Researcher: The surface our nanobody covers on a DUF2158 domain-containing protein from Hyphomicrobiales takes in several strands, a tryptophan-bearing loop and a helical stretch.

The target is: MTYRTGDHVKHIPSGEEWVVAWCDGDDLAWCGWPDGMARTSDCRLVKRASDDEHMRAVFEVSKSDGPRGAKVRRMYPEVAARAAKEGE

The starting binder is: QVQLQESGGGLVQAGGSLRLSCAASGRTRSIYNIGWFRKAPGKEREFVAAITWALNYTYYADSVKGRFAFSRDNAKNTVYLQMNSLKPEDTAVYYCVARVEVGKNYKDLSYVNYWGQGTQVTVSS

The two are predicted to dock like this:
Amino acid sequence: MTYRTGDHVKHIPSGEEWVVAWCDGDDLAWCGWPDGMARTSDCRLVKRASDDEHMRAVFEVSKSDGPRGAKVRRMYPEVAARAAKEGE
Amino acid sequence: QVQLQESGGGLVQAGGSLRLSCAASGRTRSIYNIGWFRKAPGKEREFVAAITWALNYTYYADSVKGRFAFSRDNAKNTVYLQMNSLKPEDTAVYYCVARVEVGKNYKDLSYVNYWGQGTQVTVSS
């Protein structure tokens, strides 16, 4: 099961619901408090982001200076380029 | 480096409302999450509410859900905590906290927290 930025997932071992920052194979990063990483295979879909919600989420995450932003910028370079110009 | 300045605390009667503000300055583009914790005498610091900066997703502790509302003003680099239906047990010093990721790669979740000085909220019966 592949998730995308902006999806809501449930992490079965913890019972927590998370918003996906990025998903790449069995590596899933979420946003929350606390935030972290999990195995994609331990998660189930709660709500699929629409295309519009997904692209907005990519746009906003790509502005972050941290490693999640860096990863999303590598995965979605066209959106990241637009976000960089608008942040000027 | 991030600096946080809280305001809006004070004394209020039970059932009343207060709005806390937290203004962020410095390297604010490095903030990943920003939120509120509170410390009451004799208790450990407890989570109140937070927002994921990039995804604009808010979280609340069960004890405040439905009574407190988190919001932000991106133009002013400021977040707010609207506290309604206040109870004496909400009495605490409220701290703004910003989490900044410092990891070297996408699997490294190392972070640093920057804390404000705190603002006292006192709810009288």

Modeller: All structures and binding effects here are computed, not measured. Numbering runs sequentially along each chain. Each round mutates the reference, the best binder so far.

Researcher: What does G35I+Y106E+L109I do?

Modeller: It is predicted to bind better and becomes the reference. In CDR1, Ile35 packs on the target's Trp33, where glycine made no steady contact. In CDR3, Glu106 keeps tyrosine's packing and adds salt bridges to the target's Lys71 and Arg74, while residue 109 shifts from the target's Gly36 and Met37 to Pro67 and Arg68. This round cannot apportion the credit.

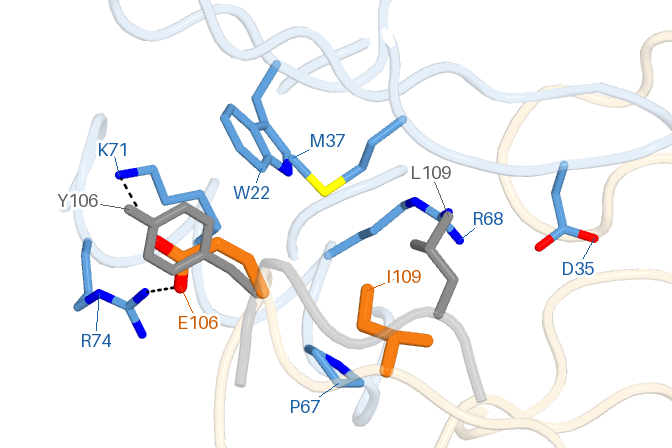
Y106E and L109I near target Pro67, Arg68, Lys71 and Arg74, with old side chains gray, new ones orange and target residues blue. In every panel, a dashed line is a polar contact in that particular model; the text counts only contacts that most of the models share.

Researcher: And L55G, in CDR2?

Modeller: That is a poorer predicted binder. Leu55 rests on the target's hydrophobic Cys31, Ala57 and Val61, which glycine has no side chain to cover. The variant cannot be placed reliably, so its contacts are uncertain.

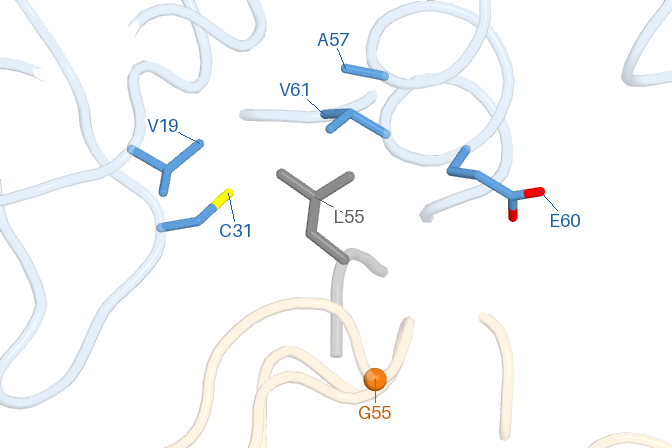
L55G laid onto the earlier design's pose, near target Cys31, Ala57 and Val61.

Researcher: How about R29T+T52S, in CDR1 and CDR2?

Modeller: Predicted affinity is about the same, so the reference stays. Thr29 keeps the backbone hydrogen bond to the target's Asp65 and adds one through its side chain. Ser52 still touches the target's Cys31 but loses Gly32. Gains and losses may cancel.

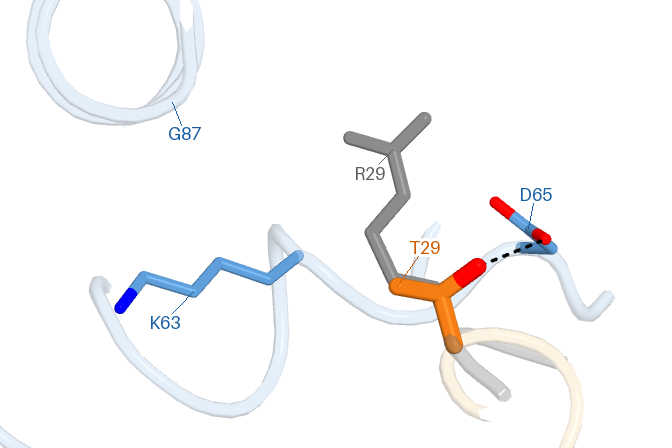
R29T beside target Lys63 and Asp65.

Researcher: What about R99K+E101D+N105D, all in CDR3?

Modeller: They are expected to reduce affinity and are dropped. Lys99 loses arginine's packing on the target's Trp33 and salt bridge to Asp35. Asp101 loses glutamate's bonds to the target's Arg68, while residue 105 only grazes Pro67 either way. Positions 99 and 101 keep their charges, so shorter reach may be the problem.

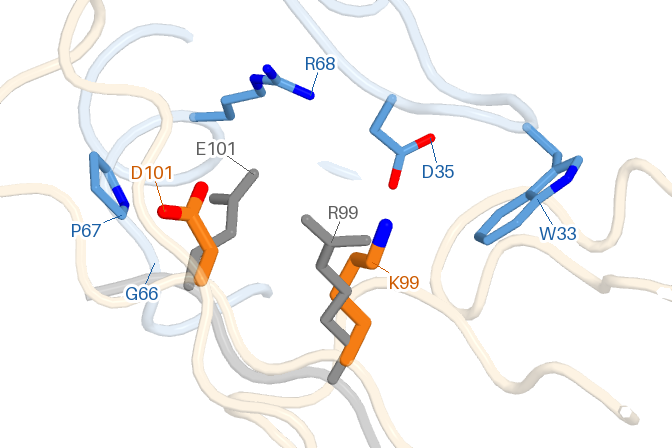
E101D and R99K with target Trp33, Asp35 and Arg68.

Researcher: What happens with Y32A, in CDR1?

Modeller: The binder is predicted to bind better, and Ala32 is carried forward. Tyrosine hydrogen-bonded to the target's backbone at Trp30 and Gly32 and packed on Cys31, Asp35 and Arg68; alanine merely brushes Asp35. Those losses don't explain the gain. Perhaps the ring crowded the loop, since the binder's Asn33 now regains contact with the target's Trp33.

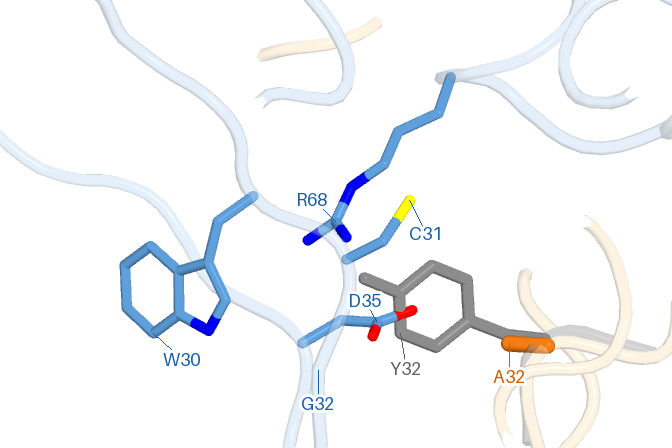
Y32A near target Trp30, Cys31, Gly32, Asp35 and Arg68.

Researcher: And E106K?

Modeller: It makes a far poorer predicted binder, so Glu106 stays. Lysine finds salt bridges to the target's Asp24 and Asp27, but forfeits those to Lys71 and Arg74 and puts a positive charge near Lys71. The target's basic pair seems the more valuable partner.

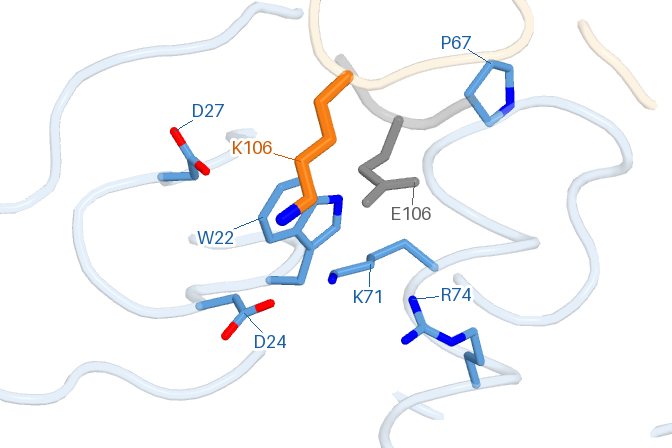
E106K among target Asp24, Asp27, Lys71 and Arg74.

Researcher: What comes of N33I+I109V?

Modeller: The pair is predicted to bind worse and is set aside. In CDR1, Ile33 still packs on the target's Trp33, but its nonpolar side chain cannot make asparagine's hydrogen bond to the Gly32 backbone. The smaller Val109 keeps the target's Pro67 but loses Arg68. Either could be responsible.

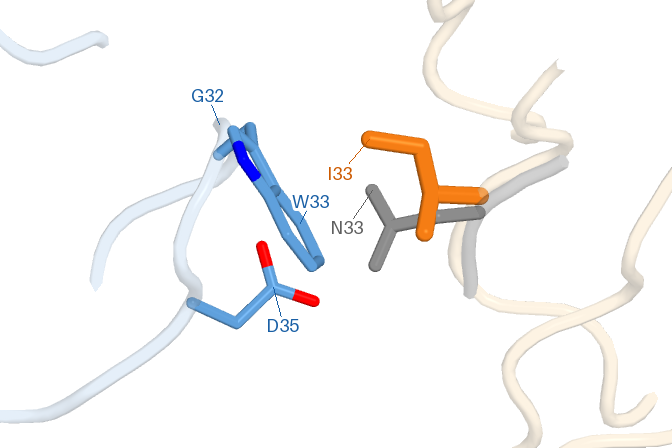
N33I beside target Gly32, Trp33 and Asp35.

Researcher: And T52S by itself?

Modeller: This is expected to enhance affinity and joins the reference. Threonine only packed on the target's Gly32; serine also touches Cys31 and hydrogen-bonds to Asp35 and the Gly32 backbone. The binder's Asn33 gains bonds to that aspartate too. Losing a methyl may let the hydroxyl settle in. The earlier neutral result included R29T and still had the binder's Tyr32, so context seems to matter.

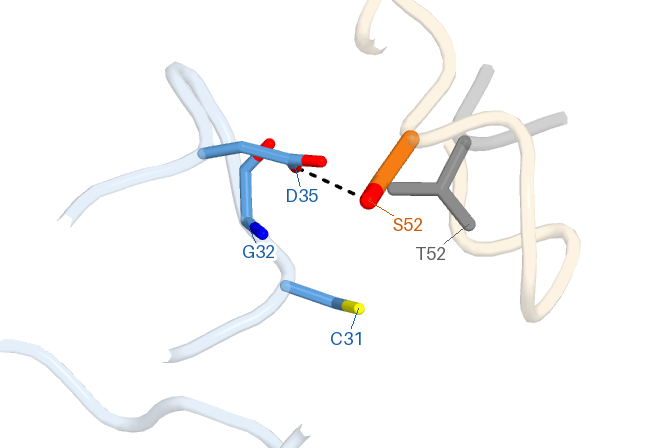
T52S with target Cys31, Gly32 and Asp35.

Researcher: What does R29K do?

Modeller: Predicted binding is essentially unchanged, and Arg29 stays. Lysine loses the salt bridge to the target's Asp65 and the hydrogen bond to Lys63, but bonds to Ser64 and keeps the backbone pairing with Asp65. That salt bridge looks dispensable.

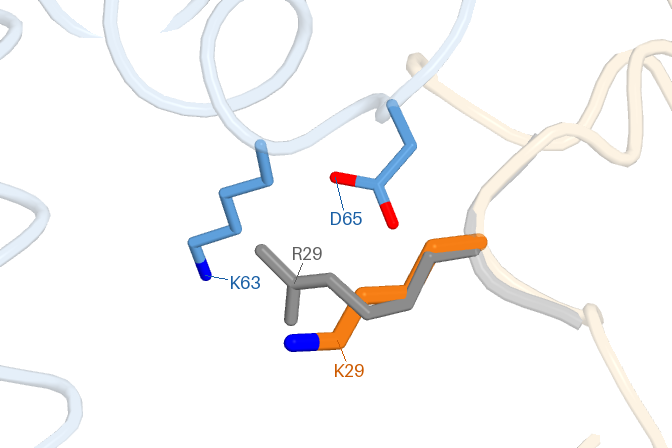
R29K near target Lys63 and Asp65.

Researcher: And R29Q+Y59W?

Modeller: That variant is predicted to bind much worse and is discarded. Gln29 makes the same contacts as the tolerated lysine. In CDR2, Trp59 packs on the target's Gly32 and Trp33 as tyrosine did, but the binder's Ser52 loses its bond to Gly32. The larger ring may disturb that fit, though neither mutation is isolated.

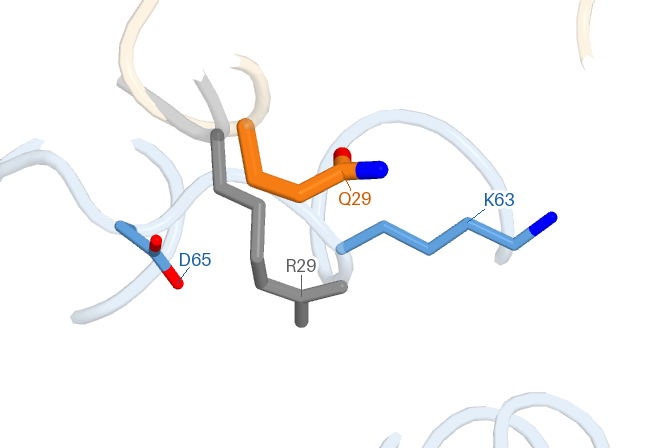
R29Q near target Lys63 and Asp65.

Researcher: How does A32D+I35G+E106Y fare?

Modeller: It is expected to reduce affinity sharply, so the reference holds. Asp32 trades packing on the target's Asp35 for a salt bridge to Arg68. Gly35, however, hardly reaches the target's Trp33, and Tyr106 cannot form salt bridges with Lys71 and Arg74. Undoing those two earlier mutations plausibly hurts, though Asp32 may contribute.

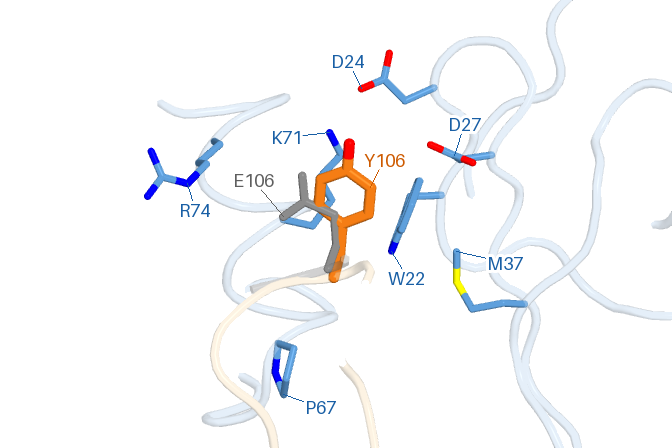
E106Y with target Trp22, Lys71 and Arg74.

Researcher: What about R99T?

Modeller: The result is a much poorer predicted binder, and Arg99 remains. Here arginine packs on the target's Pro34 and hydrogen-bonds to the Asp35 backbone; threonine only touches Trp33. The binder's Ala32 and Asn33 also lose contacts with that aspartate. Together with the lysine variant, this suggests arginine's reach and hydrogen bonding matter beyond its charge.

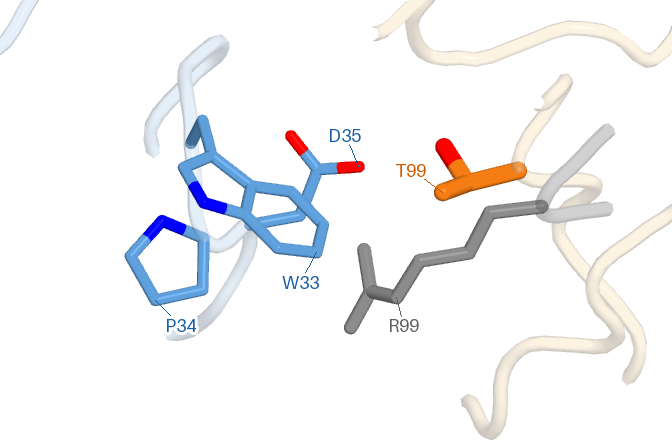
R99T beside target Trp33, Pro34 and Asp35.

Researcher: And S30N+V102L+I109L?

Modeller: They leave predicted affinity about level and are not kept. In CDR1, Asn30 loses serine's hydrogen bond to the target's Gly66 backbone. CDR3 residue 102 only skims the target's Pro67 either way, and Leu109 keeps Pro67 while adding Met37. These positions appear fairly tolerant.

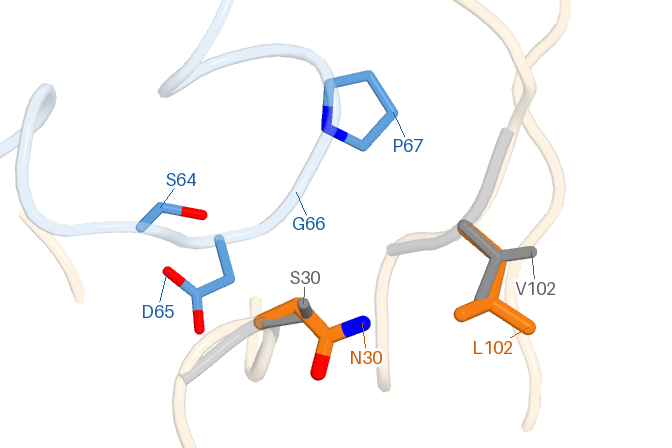
S30N and V102L along target Ser64, Asp65, Gly66 and Pro67.

Researcher: What happens with L55V?

Modeller: It is predicted to bind worse, so Leu55 stays. Valine retains the target's Val19 and Cys31 but falls short of Ala57 and Val61 on the helix. Like the glycine result, this suggests the patch needs a side chain long enough to span it.

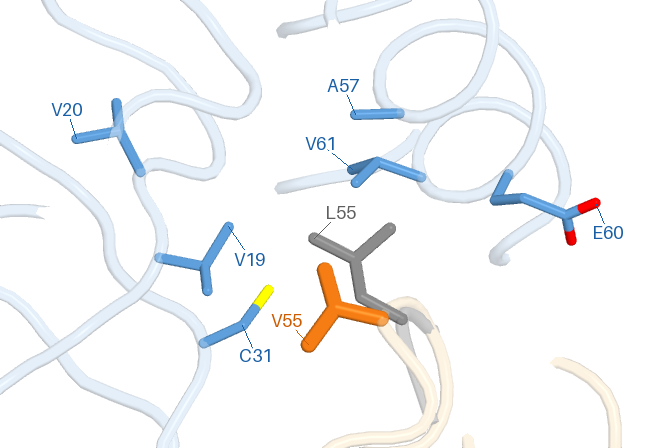
L55V with target Val19, Cys31, Ala57 and Val61.

Researcher: And I35R?

Modeller: Affinity is expected to drop steeply, and the mutation is rejected. Arginine packs on the target's Trp33, as isoleucine does, but the binder's Asn33 and Ser52 lose backbone bonds to the same loop. A long, charged side chain probably fits poorly here.

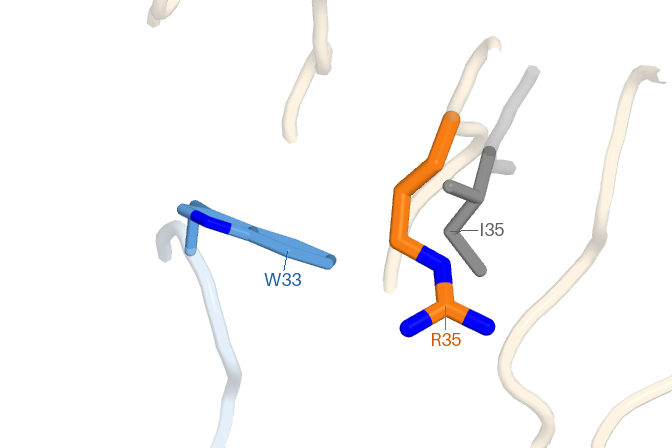
I35R against target Trp33.

Researcher: What does S30Y+D108A do?

Modeller: It gives a better predicted binder, which becomes the reference. Tyr30 replaces serine's hydrogen bond to the target's Gly66 with packing on Asp65 and Gly66. CDR3 residue 108 has no lasting target contact before or after. The ring's broader contact may help, but so might removing a charge.

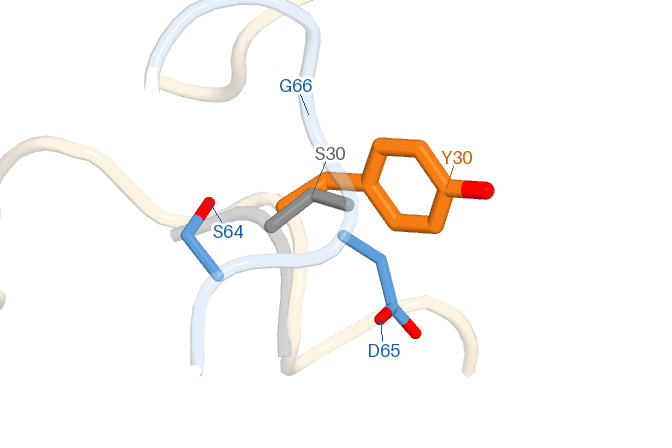
S30Y beside target Ser64, Asp65 and Gly66.

Researcher: How about I35Q?

Modeller: It is predicted to bind far worse, so Ile35 remains. Glutamine keeps the packing on the target's Trp33 and adds a hydrogen bond to it. Yet the binder's Asn33 loses that tryptophan and its bonds to the target's Gly32 and Asp35 backbone. As with arginine, a polar group seems to unsettle the neighbours.

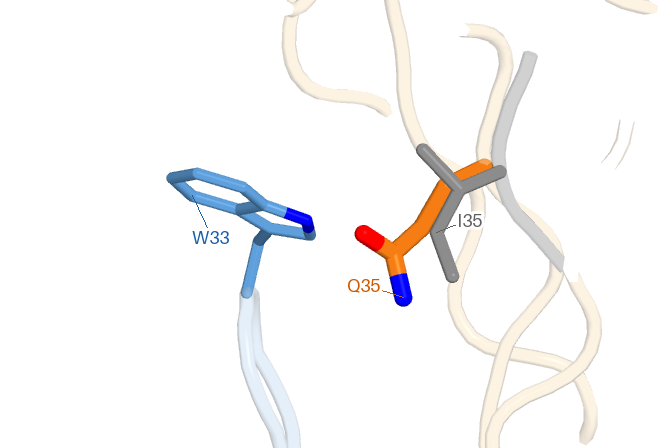
I35Q against target Trp33.

Researcher: And I109L alone?

Modeller: Predicted affinity hardly moves, and Ile109 stays. Both isomers pack on the target's Met37, Pro67 and Arg68, so they seem interchangeable. The binder's Glu101 trades its salt bridge with the target's Arg68 for a hydrogen bond to Ser64.

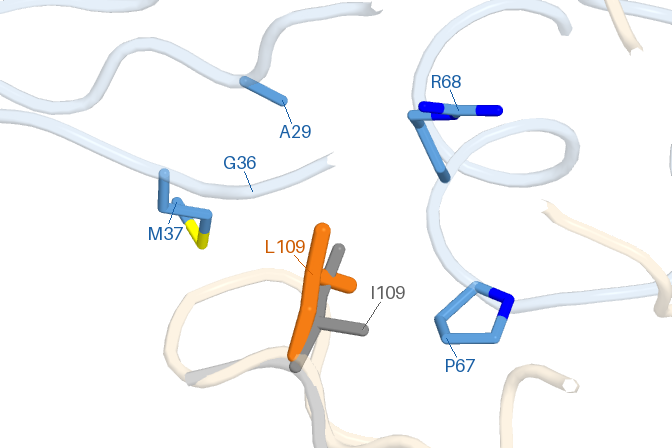
I109L with target Met37, Pro67 and Arg68.

Researcher: Which design is best overall?

Modeller: The one carrying S30Y+Y32A+G35I+T52S+Y106E+D108A+L109I. It is a far better predicted binder than the start, with a confidently modelled interface.

Its sequence is: QVQLQESGGGLVQAGGSLRLSCAASGRTRYIANIIWFRKAPGKEREFVAAISWALNYTYYADSVKGRFAFSRDNAKNTVYLQMNSLKPEDTAVYYCVARVEVGKNEKAISYVNYWGQGTQVTVSS

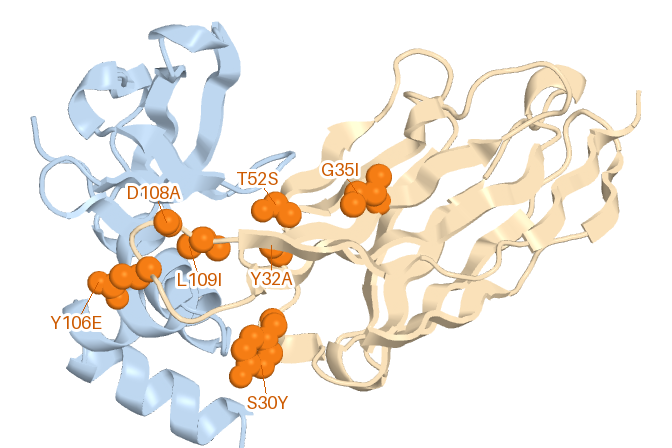
The final complex, with the target pale blue, the binder pale orange and side chains that differ from the start as orange spheres.

Researcher: What does this target want from a binder?

Modeller: The predictions favor a close fit around the target's loop from Gly32 to Asp35. The binder's nonpolar Ile35 joins Phe47, Ala50 and Tyr59 around the target's Trp33, while Asn33, the small Ser52 and the long Arg99 supply hydrogen bonds to the loop. Alanine is preferred to tyrosine at binder position 32.

Elsewhere, they favor Leu55 spanning the target's hydrophobic patch, an acidic residue at 106 facing its Lys71 and Arg74, and probably glutamate at 101 reaching its Arg68. Binder position 109 accepts isoleucine or leucine, and 29 accepts arginine or lysine. Tyr30 and Ala108 are supported only as a pair.

The predictions argue against polar or charged side chains at binder position 35, shorter ones at 55 or 99, and a positive charge at 106.